Interviewer: The target is an archaeal zinc-finger domain-containing protein, possibly a single domain of it: MSQREELEKLAKACEECSGKDTASLDEHLEKCPVCREYKMKAEKINQMMEAVHMLASKPDEERRKILSARMEQFASMPEDKRITAISDMLDSIAELSEEDRIKIAKTRTDIITSLPEQKKEVLMGTLKKVIAGWTHDRKMMEKQAVMAATQDYFILKRMIVRMMFKNMLE

The starting nanobody, numbered sequentially along its chain, is: EVQLVESGGGLVQTGGSLRLSCTASGSFVPFFSMGWYRQVPGTQYELVAGISLRGKTRYEDSVKGRFTISRDNAKNTLYLQMNSLKPEDTGMYYCAGRAFGYTKDSWGQGTQVTVSS

The predicted pose of the binder on its target:
């Protein structure tokens, strides 16, 4: 189902633009602030989806470099912006295949375990707040990804990382 | 705040069909994954069917082949077509989803589905 078809249905269903000019979709989207805002948010979701797909497709070294820079940016944000940014990114990652989710989860846990304690606490504290708003099935999806991502850690690291996430994902 | 409103529940005989609808109200904002949940008395909510932003579906084993989830992203509307209904399908059905830019799921008030023998 194409994005254009969805926008055309939006334009037809939009009561706020009620029928003055139905000549073209593009003209409608210019004149209706409700539809324009929706289009802008939908485009941002698509950009995030492309970014997480690309991140998953990169070789491990490149993925680590990109994600490490992104996590540094998150750690520098005010908490309320950080919560929203991390929540949106995790919701985008949840749209990926299981294989791709595991690749990203593995890179994320590798980075977190090597971060300075202060940054680790900031990011894990934010993650705890984001996860508190999840349904049980969403928590289980993430738990499965963490279990798979840490499967090949040596035993002590595996236990420590799994303990960090287990208390959030029960 | 985004609110979800369910409709289409009711009383139906075994073997019958119902179509549930769930529409976002208040804010017109795109959603990530959405789903239908049901609550069996004395238990937690269980996912009945889920659909991703790109249309990938998931079903509880007991409803596979009988239920079909779909979504209309332009209308922020989620559907559940329920065929070949059984008494075991009786329950309160809720839709839920995560709106872009929000940090917790939006939930509906629920719609009752009752399947008589």
């Amino acid at each position: 189902m194409s994005q254009r078809e969805e926008l055309e249905k939006l334009a037809k269903a939009c009561e706020e633009c009620s029928g003055k000019d139905t000549a073209s979709l593009d003209e409608h989207l210019e004149k209706c602030p409700v539809c324009r805002e929706y289009k802008m948010k939908a485009e941002k979701i698509n950009q995030m989806m492309e970014a997480v797909h690309m991140l998953a497709s990169k070789p491990d070294e490149e993925r680590r470099k990109i994600l490490s820079a992104r996590m540094e940016q998150f750690a520098s944000m005010p908490e309320d912006k950080r919560i929203t940014a991390i929540s949106d990114m995790l919701d985008s990652i949840a749209e990926l295949s299981e294989e791709d989710r595991i690749k990203i989860a593995k890179t994320r846990t590798d980075i977190i375990t090597s971060l300075p304690e202060q940054k680790k606490e900031v990011l894990m504290g934010t993650l705890k707040k984001v996860i508190a708003g999840w349904t049980h099935d969403r928590k289980m999806m993430e738990k499965q990804a963490v279990m798979a991502a840490t499967q090949d850690y040596f035993i002590l690291k595996r236990m420590i990382v799994r303990m960090m996430f287990k208390n959030m994902l029960e | 705040e985004v609110q979800l409103v369910e409709s289409g529940g009711g009383l139906v005989q075994t073997g019958g069909s119902l179509r549930l609808s769930c529409t976002a109200s208040g804010s017109f904002v795109p959603f990530f994954s959405m789903g239908w949940y049901r609550q069996v008395p004395g238990t937690q909510y269980e996912l009945v069917a889920g659909i991703s932003l790109r249309g990938k579906t998931r079903y509880e084993d007991s409803v596979k082949g009988r239920f079909t989830i779909s979504r209309d992203n332009a209308k922020n509307t989620l559907y559940l077509q329920m065929n070949s209904l059984k008494p075991e399908d009786t329950g309160m059905y809720y839709c839920a989803g995560r709106a872009f830019g929000y940090t917790k799921d939006s939930w509906g008030q629920g719609t009752q589905v009752t399947v008589s023998s």

Designer: All structures and outcomes here are computed, and none has been measured in an experiment.

Interviewer: The first trial is R98T, in the binder's CDR3. What does it do?

Designer: R98 forms a salt bridge with the target's D91 and hydrogen bonds to S87 and the G133 backbone. The mutation ranks far worse, with no reliable bound structure. Threonine probably lacks the reach and charge to serve those partners.

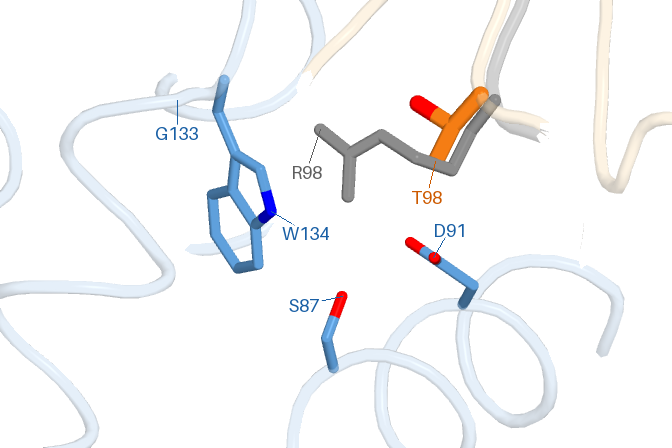
R98T overlaid on the earlier pose near target S87, D91 and G133, with the old side chain gray, the new one orange and target residues blue. Dashes in these pictures mark polar contacts in a single prediction; only those that persist from model to model count as bonds in the text.

Interviewer: What about K104H, in the same loop?

Designer: K104 has no lasting contact with the target. Histidine there is predicted to be very harmful, and the binder's placement becomes uncertain. The contacts don't explain this.

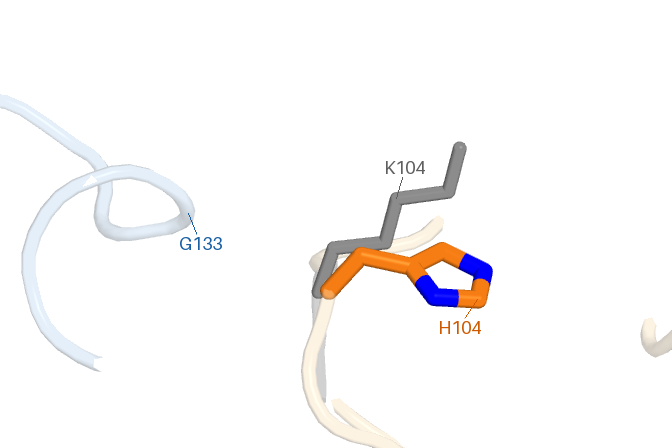
K104H overlaid on the earlier pose near target G133.

Interviewer: How does R98E fare?

Designer: It replaces the arginine that engages target S87, D91 and G133. It ranks worse than the start and yields no trustworthy complex. Glutamate, like threonine, cannot pair with the acidic D91, so the missing positive charge is a likely common cause.

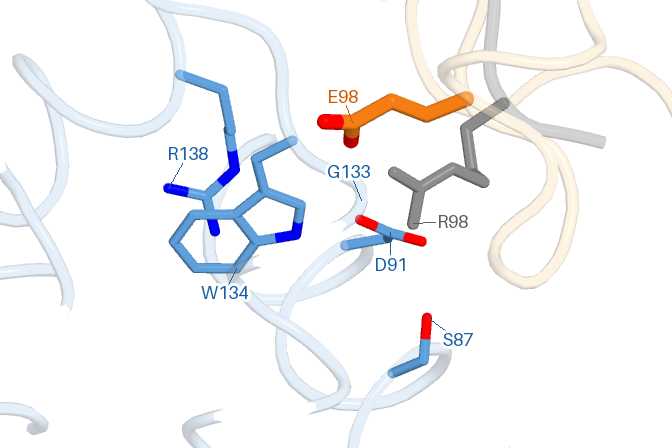
R98E overlaid on the earlier pose near target S87, D91 and G133.

Interviewer: And D105T?

Designer: D105, in CDR3, only brushes the target's G133 and T135. The change is expected to reduce affinity sharply, and no convincing binding mode emerges. Such faint contacts can't account for that, though the aspartate may help shape the loop.

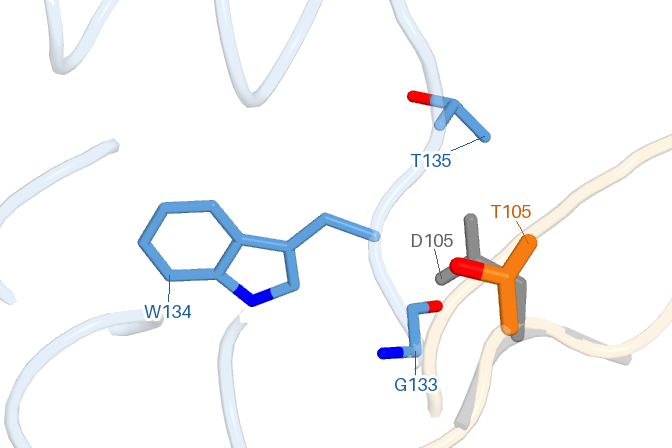
D105T overlaid on the earlier pose near target G133, W134 and T135.

Interviewer: What happens with P30L/D105P?

Designer: P30, in CDR1, rests against target Y38, K41, A42 and I45, while D105 is at the fringe of the interface. The pair ranks far worse, without a dependable pose. Removing one proline and adding another could disturb both loops, but neither mutation can be blamed individually.

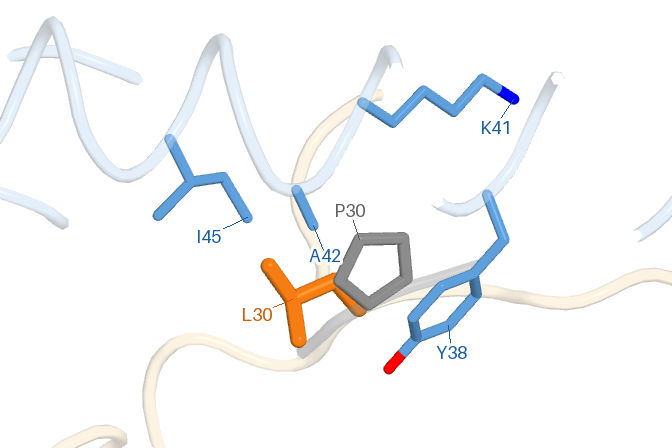
P30L, from P30L/D105P, overlaid on the earlier pose near target Y38, K41, A42 and I45.

Interviewer: What does F100D do?

Designer: The ring of F100, in CDR3, lies against the target's K41, K44, I45 and D88. Aspartate is predicted to diminish binding greatly, leaving the complex poorly defined. Nearby lysines might seem to invite an acid, but their stems are hydrocarbon, and together with I45 they probably favor a large nonpolar partner.

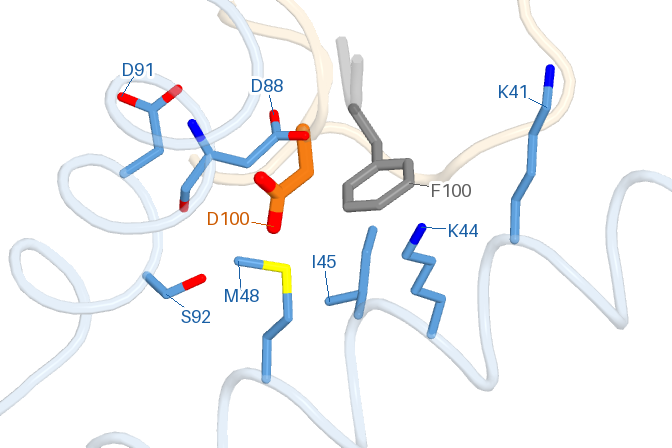
F100D overlaid on the earlier pose near target K41, K44, I45 and D88.

Interviewer: And R98Y/D105E?

Designer: This replaces the arginine paired with target D91 and the aspartate grazing G133 and T135. The variant ranks worse, with no reliable placement. Losing the salt bridge would fit the other results at 98, although D105E may contribute. The starting design remains the current lead.

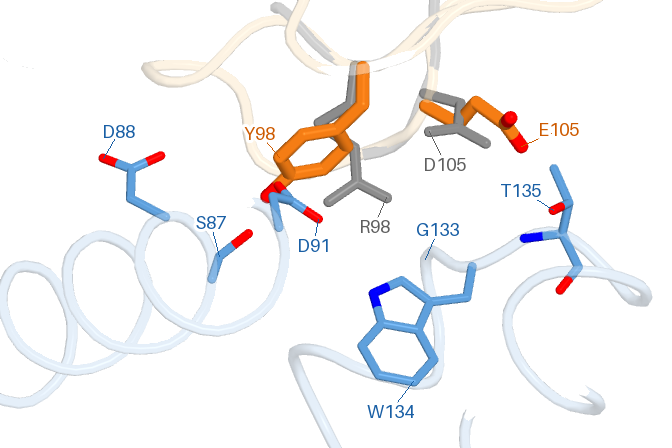
R98Y/D105E overlaid on the earlier pose near target S87, D91, G133 and T135.

Interviewer: What about K56R, in CDR2?

Designer: K56 makes no consistent contact with the target. The mutation ranks better and becomes the current lead. R56 hydrogen bonds to the backbone of target E95, though it also comes near the like charge of the target's R101, and binder L53 stops packing against E95. The new bond may help, but these mixed changes don't establish the cause.

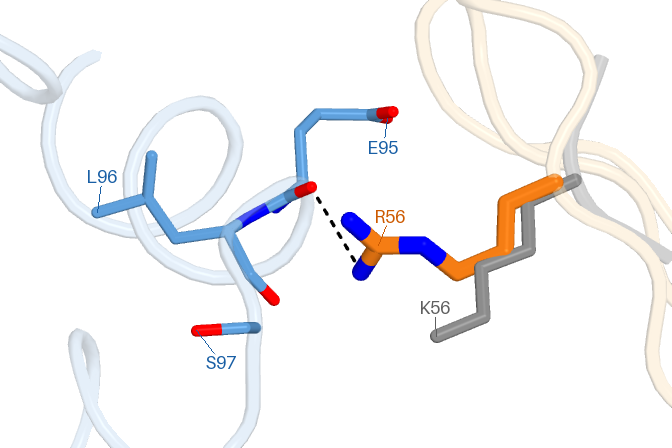
K56R near target E95, L96 and S97.

Interviewer: How does F28L/T103P do on that background?

Designer: F28, in CDR1, sits against target L10, V34 and Y38, and T103, in CDR3, against I83. The pair is expected to enhance affinity, and both are carried forward. L28 and P103 keep those same partners. Elsewhere, binder Y37, L53 and R54 gain packing against target D137, E95 and M49 respectively, while binder S33 loses a hydrogen bond to E95. Leucine may fit the hydrophobic patch more comfortably, or proline may steady CDR3, but their effects can't be separated.

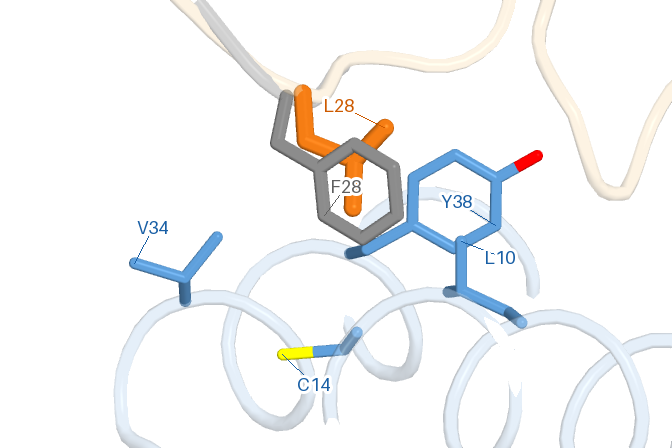
F28L, from F28L/T103P, near target L10, V34 and Y38.

Interviewer: What does L53R bring?

Designer: L53, in CDR2, leans on the target's E95 and hydrogen bonds to it through its own backbone. Arginine is predicted to boost binding and joins the current lead. It keeps the backbone bond, packs against target I45 and forms a salt bridge with E6. It probably suits the site by offering a hydrocarbon stem to the isoleucine and a charged tip to the glutamate.

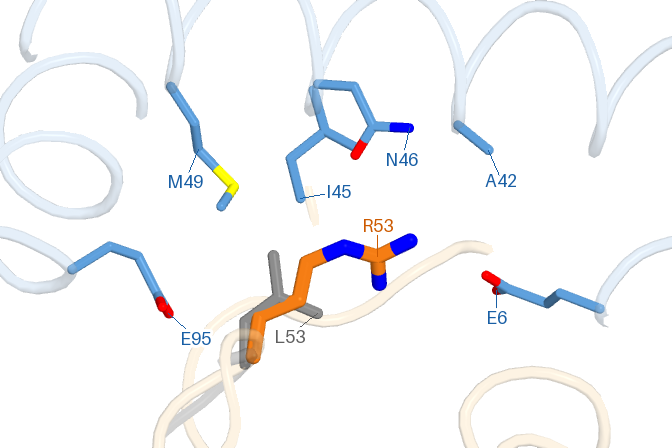
L53R near target E6, I45 and E95.

Interviewer: And G101R, in the binder's CDR3?

Designer: G101 uses its backbone to hydrogen bond to target D88. This variant ranks far worse than the current lead. The new arginine packs against target T84 and D88 and forms a salt bridge with D88, but it approaches the positive K44, and the backbone bond disappears. Binder F32 shifts from D88 and S92 to E95, and binder Y37 loses its hydrogen bond to D137. Binder S33 and D105 gain backbone bonds to E95 and G133. The added bulk seems to rearrange the interface at a cost the new bonds don't repay.

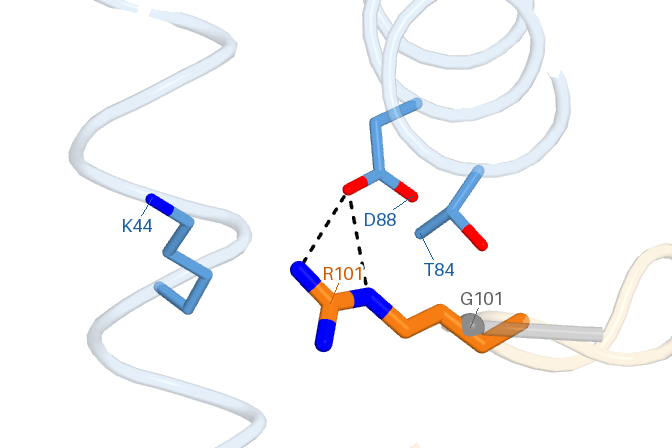
Binder G101R near target K44, T84 and D88.

Interviewer: What happens with R56F?

Designer: In the current lead, R56 hydrogen bonds to the backbone of target A94 and E95, close to the target's R101. The swap is predicted to be harmless, ranking about the same, and R56 stays. F56 just grazes E95, while binder P103 gains contact with T84 and binder A74 loses contact with E6. Relief from charge repulsion may offset the lost bonds, which evidently aren't essential in the model.

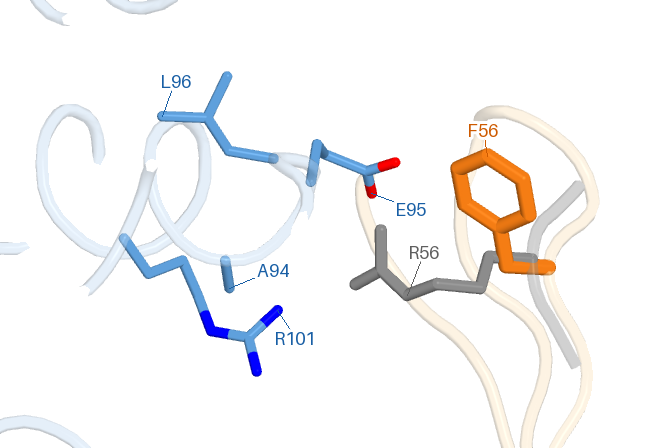
R56F near target A94, E95 and R101.

Interviewer: What about P103D?

Designer: P103 rests on the target's I83. Aspartate is predicted to be very harmful. It still touches I83, so the contacts alone don't show why. Threonine and proline are both uncharged, and the likely difficulty is holding a charge against a hydrophobic side chain.

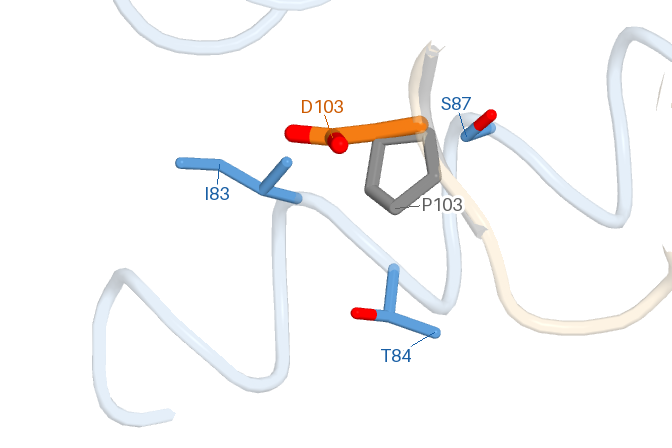
P103D near target I83, T84 and S87.

Interviewer: And K104Y?

Designer: In the current lead, K104 makes only glancing contact with target G133. Tyrosine ranks far worse and gives no credible complex. As with histidine, the contacts offer no explanation, though the loop may need lysine's charge or flexibility.

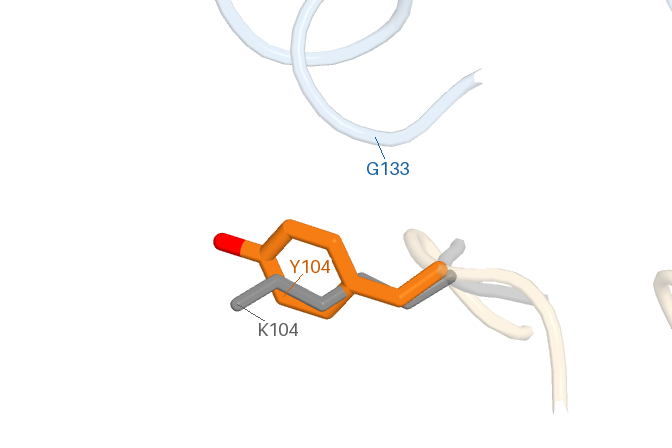
K104Y overlaid on the earlier pose near target G133.

Interviewer: How does R98T/G101S fare?

Designer: R98 now hydrogen bonds to target S87 and both packs and pairs with D91, while the G101 backbone bonds to D88. A large drop in affinity is expected, and the pose becomes uncertain. R98T was already damaging in the starting design, so this says little about serine at 101.

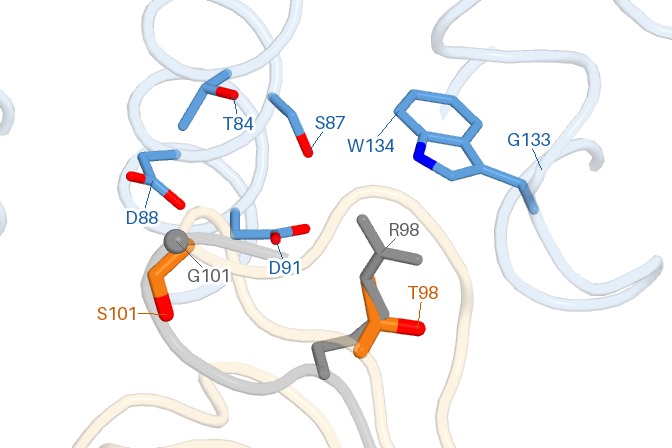
R98T/G101S overlaid on the earlier pose near target S87, D88 and D91.

Interviewer: What about R98T alone in the current lead?

Designer: It removes the same arginine from target S87 and D91 but keeps G101. It ranks far worse, again without a dependable structure. R98T is therefore damaging without G101S, and the gains elsewhere apparently can't replace this anchor.

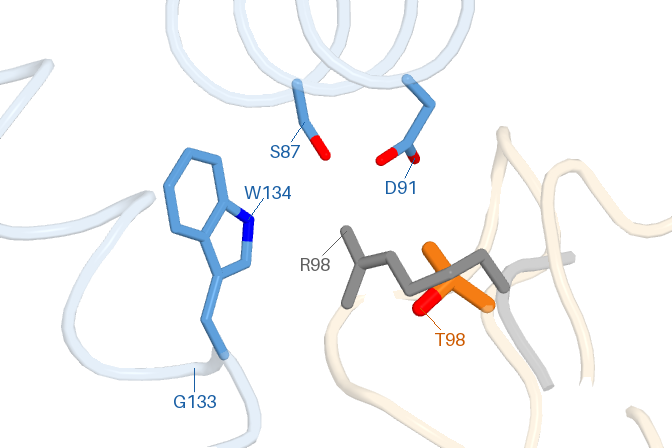
R98T overlaid on the earlier pose near target S87, D91 and G133.

Interviewer: And L28N/S33N, both in CDR1?

Designer: L28 nestles against target L10, V34 and Y38, and S33 only skims E95. Together the mutations are predicted to diminish binding severely, with no well-defined complex. A polar asparagine probably suits that hydrophobic patch less than leucine or phenylalanine does, but S33N may share the responsibility.

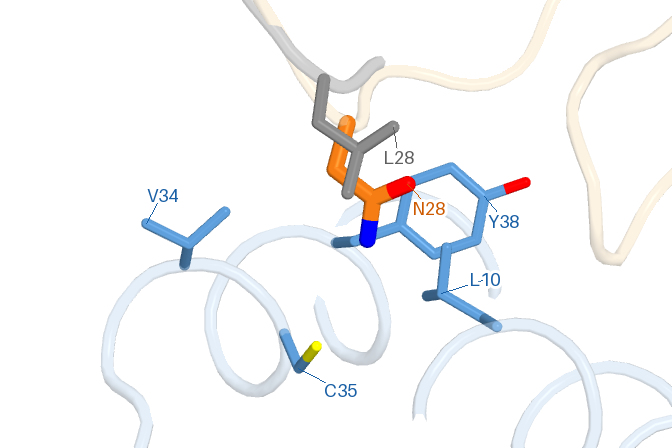
L28N, from L28N/S33N, overlaid on the earlier pose near target L10, V34 and Y38.

Interviewer: Which design ranks best overall?

Designer: The one carrying F28L/L53R/K56R/T103P ranks far better than the start, and its interface is predicted with confidence. Its sequence is: EVQLVESGGGLVQTGGSLRLSCTASGSLVPFFSMGWYRQVPGTQYELVAGISRRGRTRYEDSVKGRFTISRDNAKNTLYLQMNSLKPEDTGMYYCAGRAFGYPKDSWGQGTQVTVSS

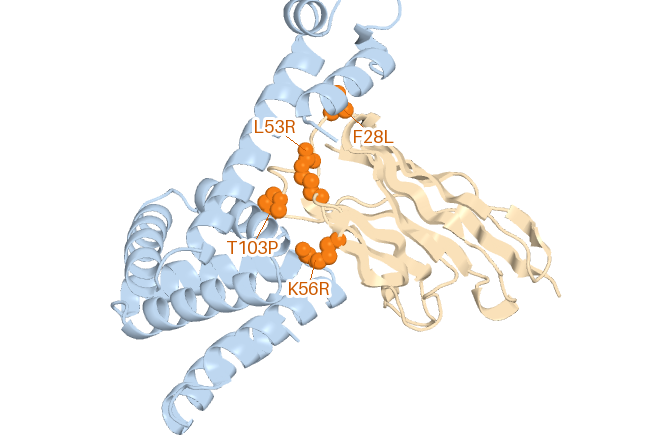
The whole final complex, with the target pale blue, the binder pale orange and side chains that differ from the start as orange spheres.

Interviewer: What does this target want from a binder?

Designer: The predictions favor nonpolar side chains against its helices: leucine at binder position 28 against L10, V34 and Y38, phenylalanine at 100 against K41, K44, I45 and M48, and an uncharged residue such as proline at 103 against I83. Binder P30 and F32 add packing around I45, though neither is tested alone.

They also favor arginines that reach the target's acids, with binder R98 on D91 and R53 on E6. Binder Y37 and R58 engage D137 in the model, but their importance is untested. Position 56 accepts arginine or phenylalanine about equally.

The changes to avoid are replacing R98, putting aspartate at 100 or 103, and crowding the binder's glycine at 101 with arginine, even for a new salt bridge. The predictions also favor keeping binder K104 and D105, which appear to matter despite hardly contacting the target.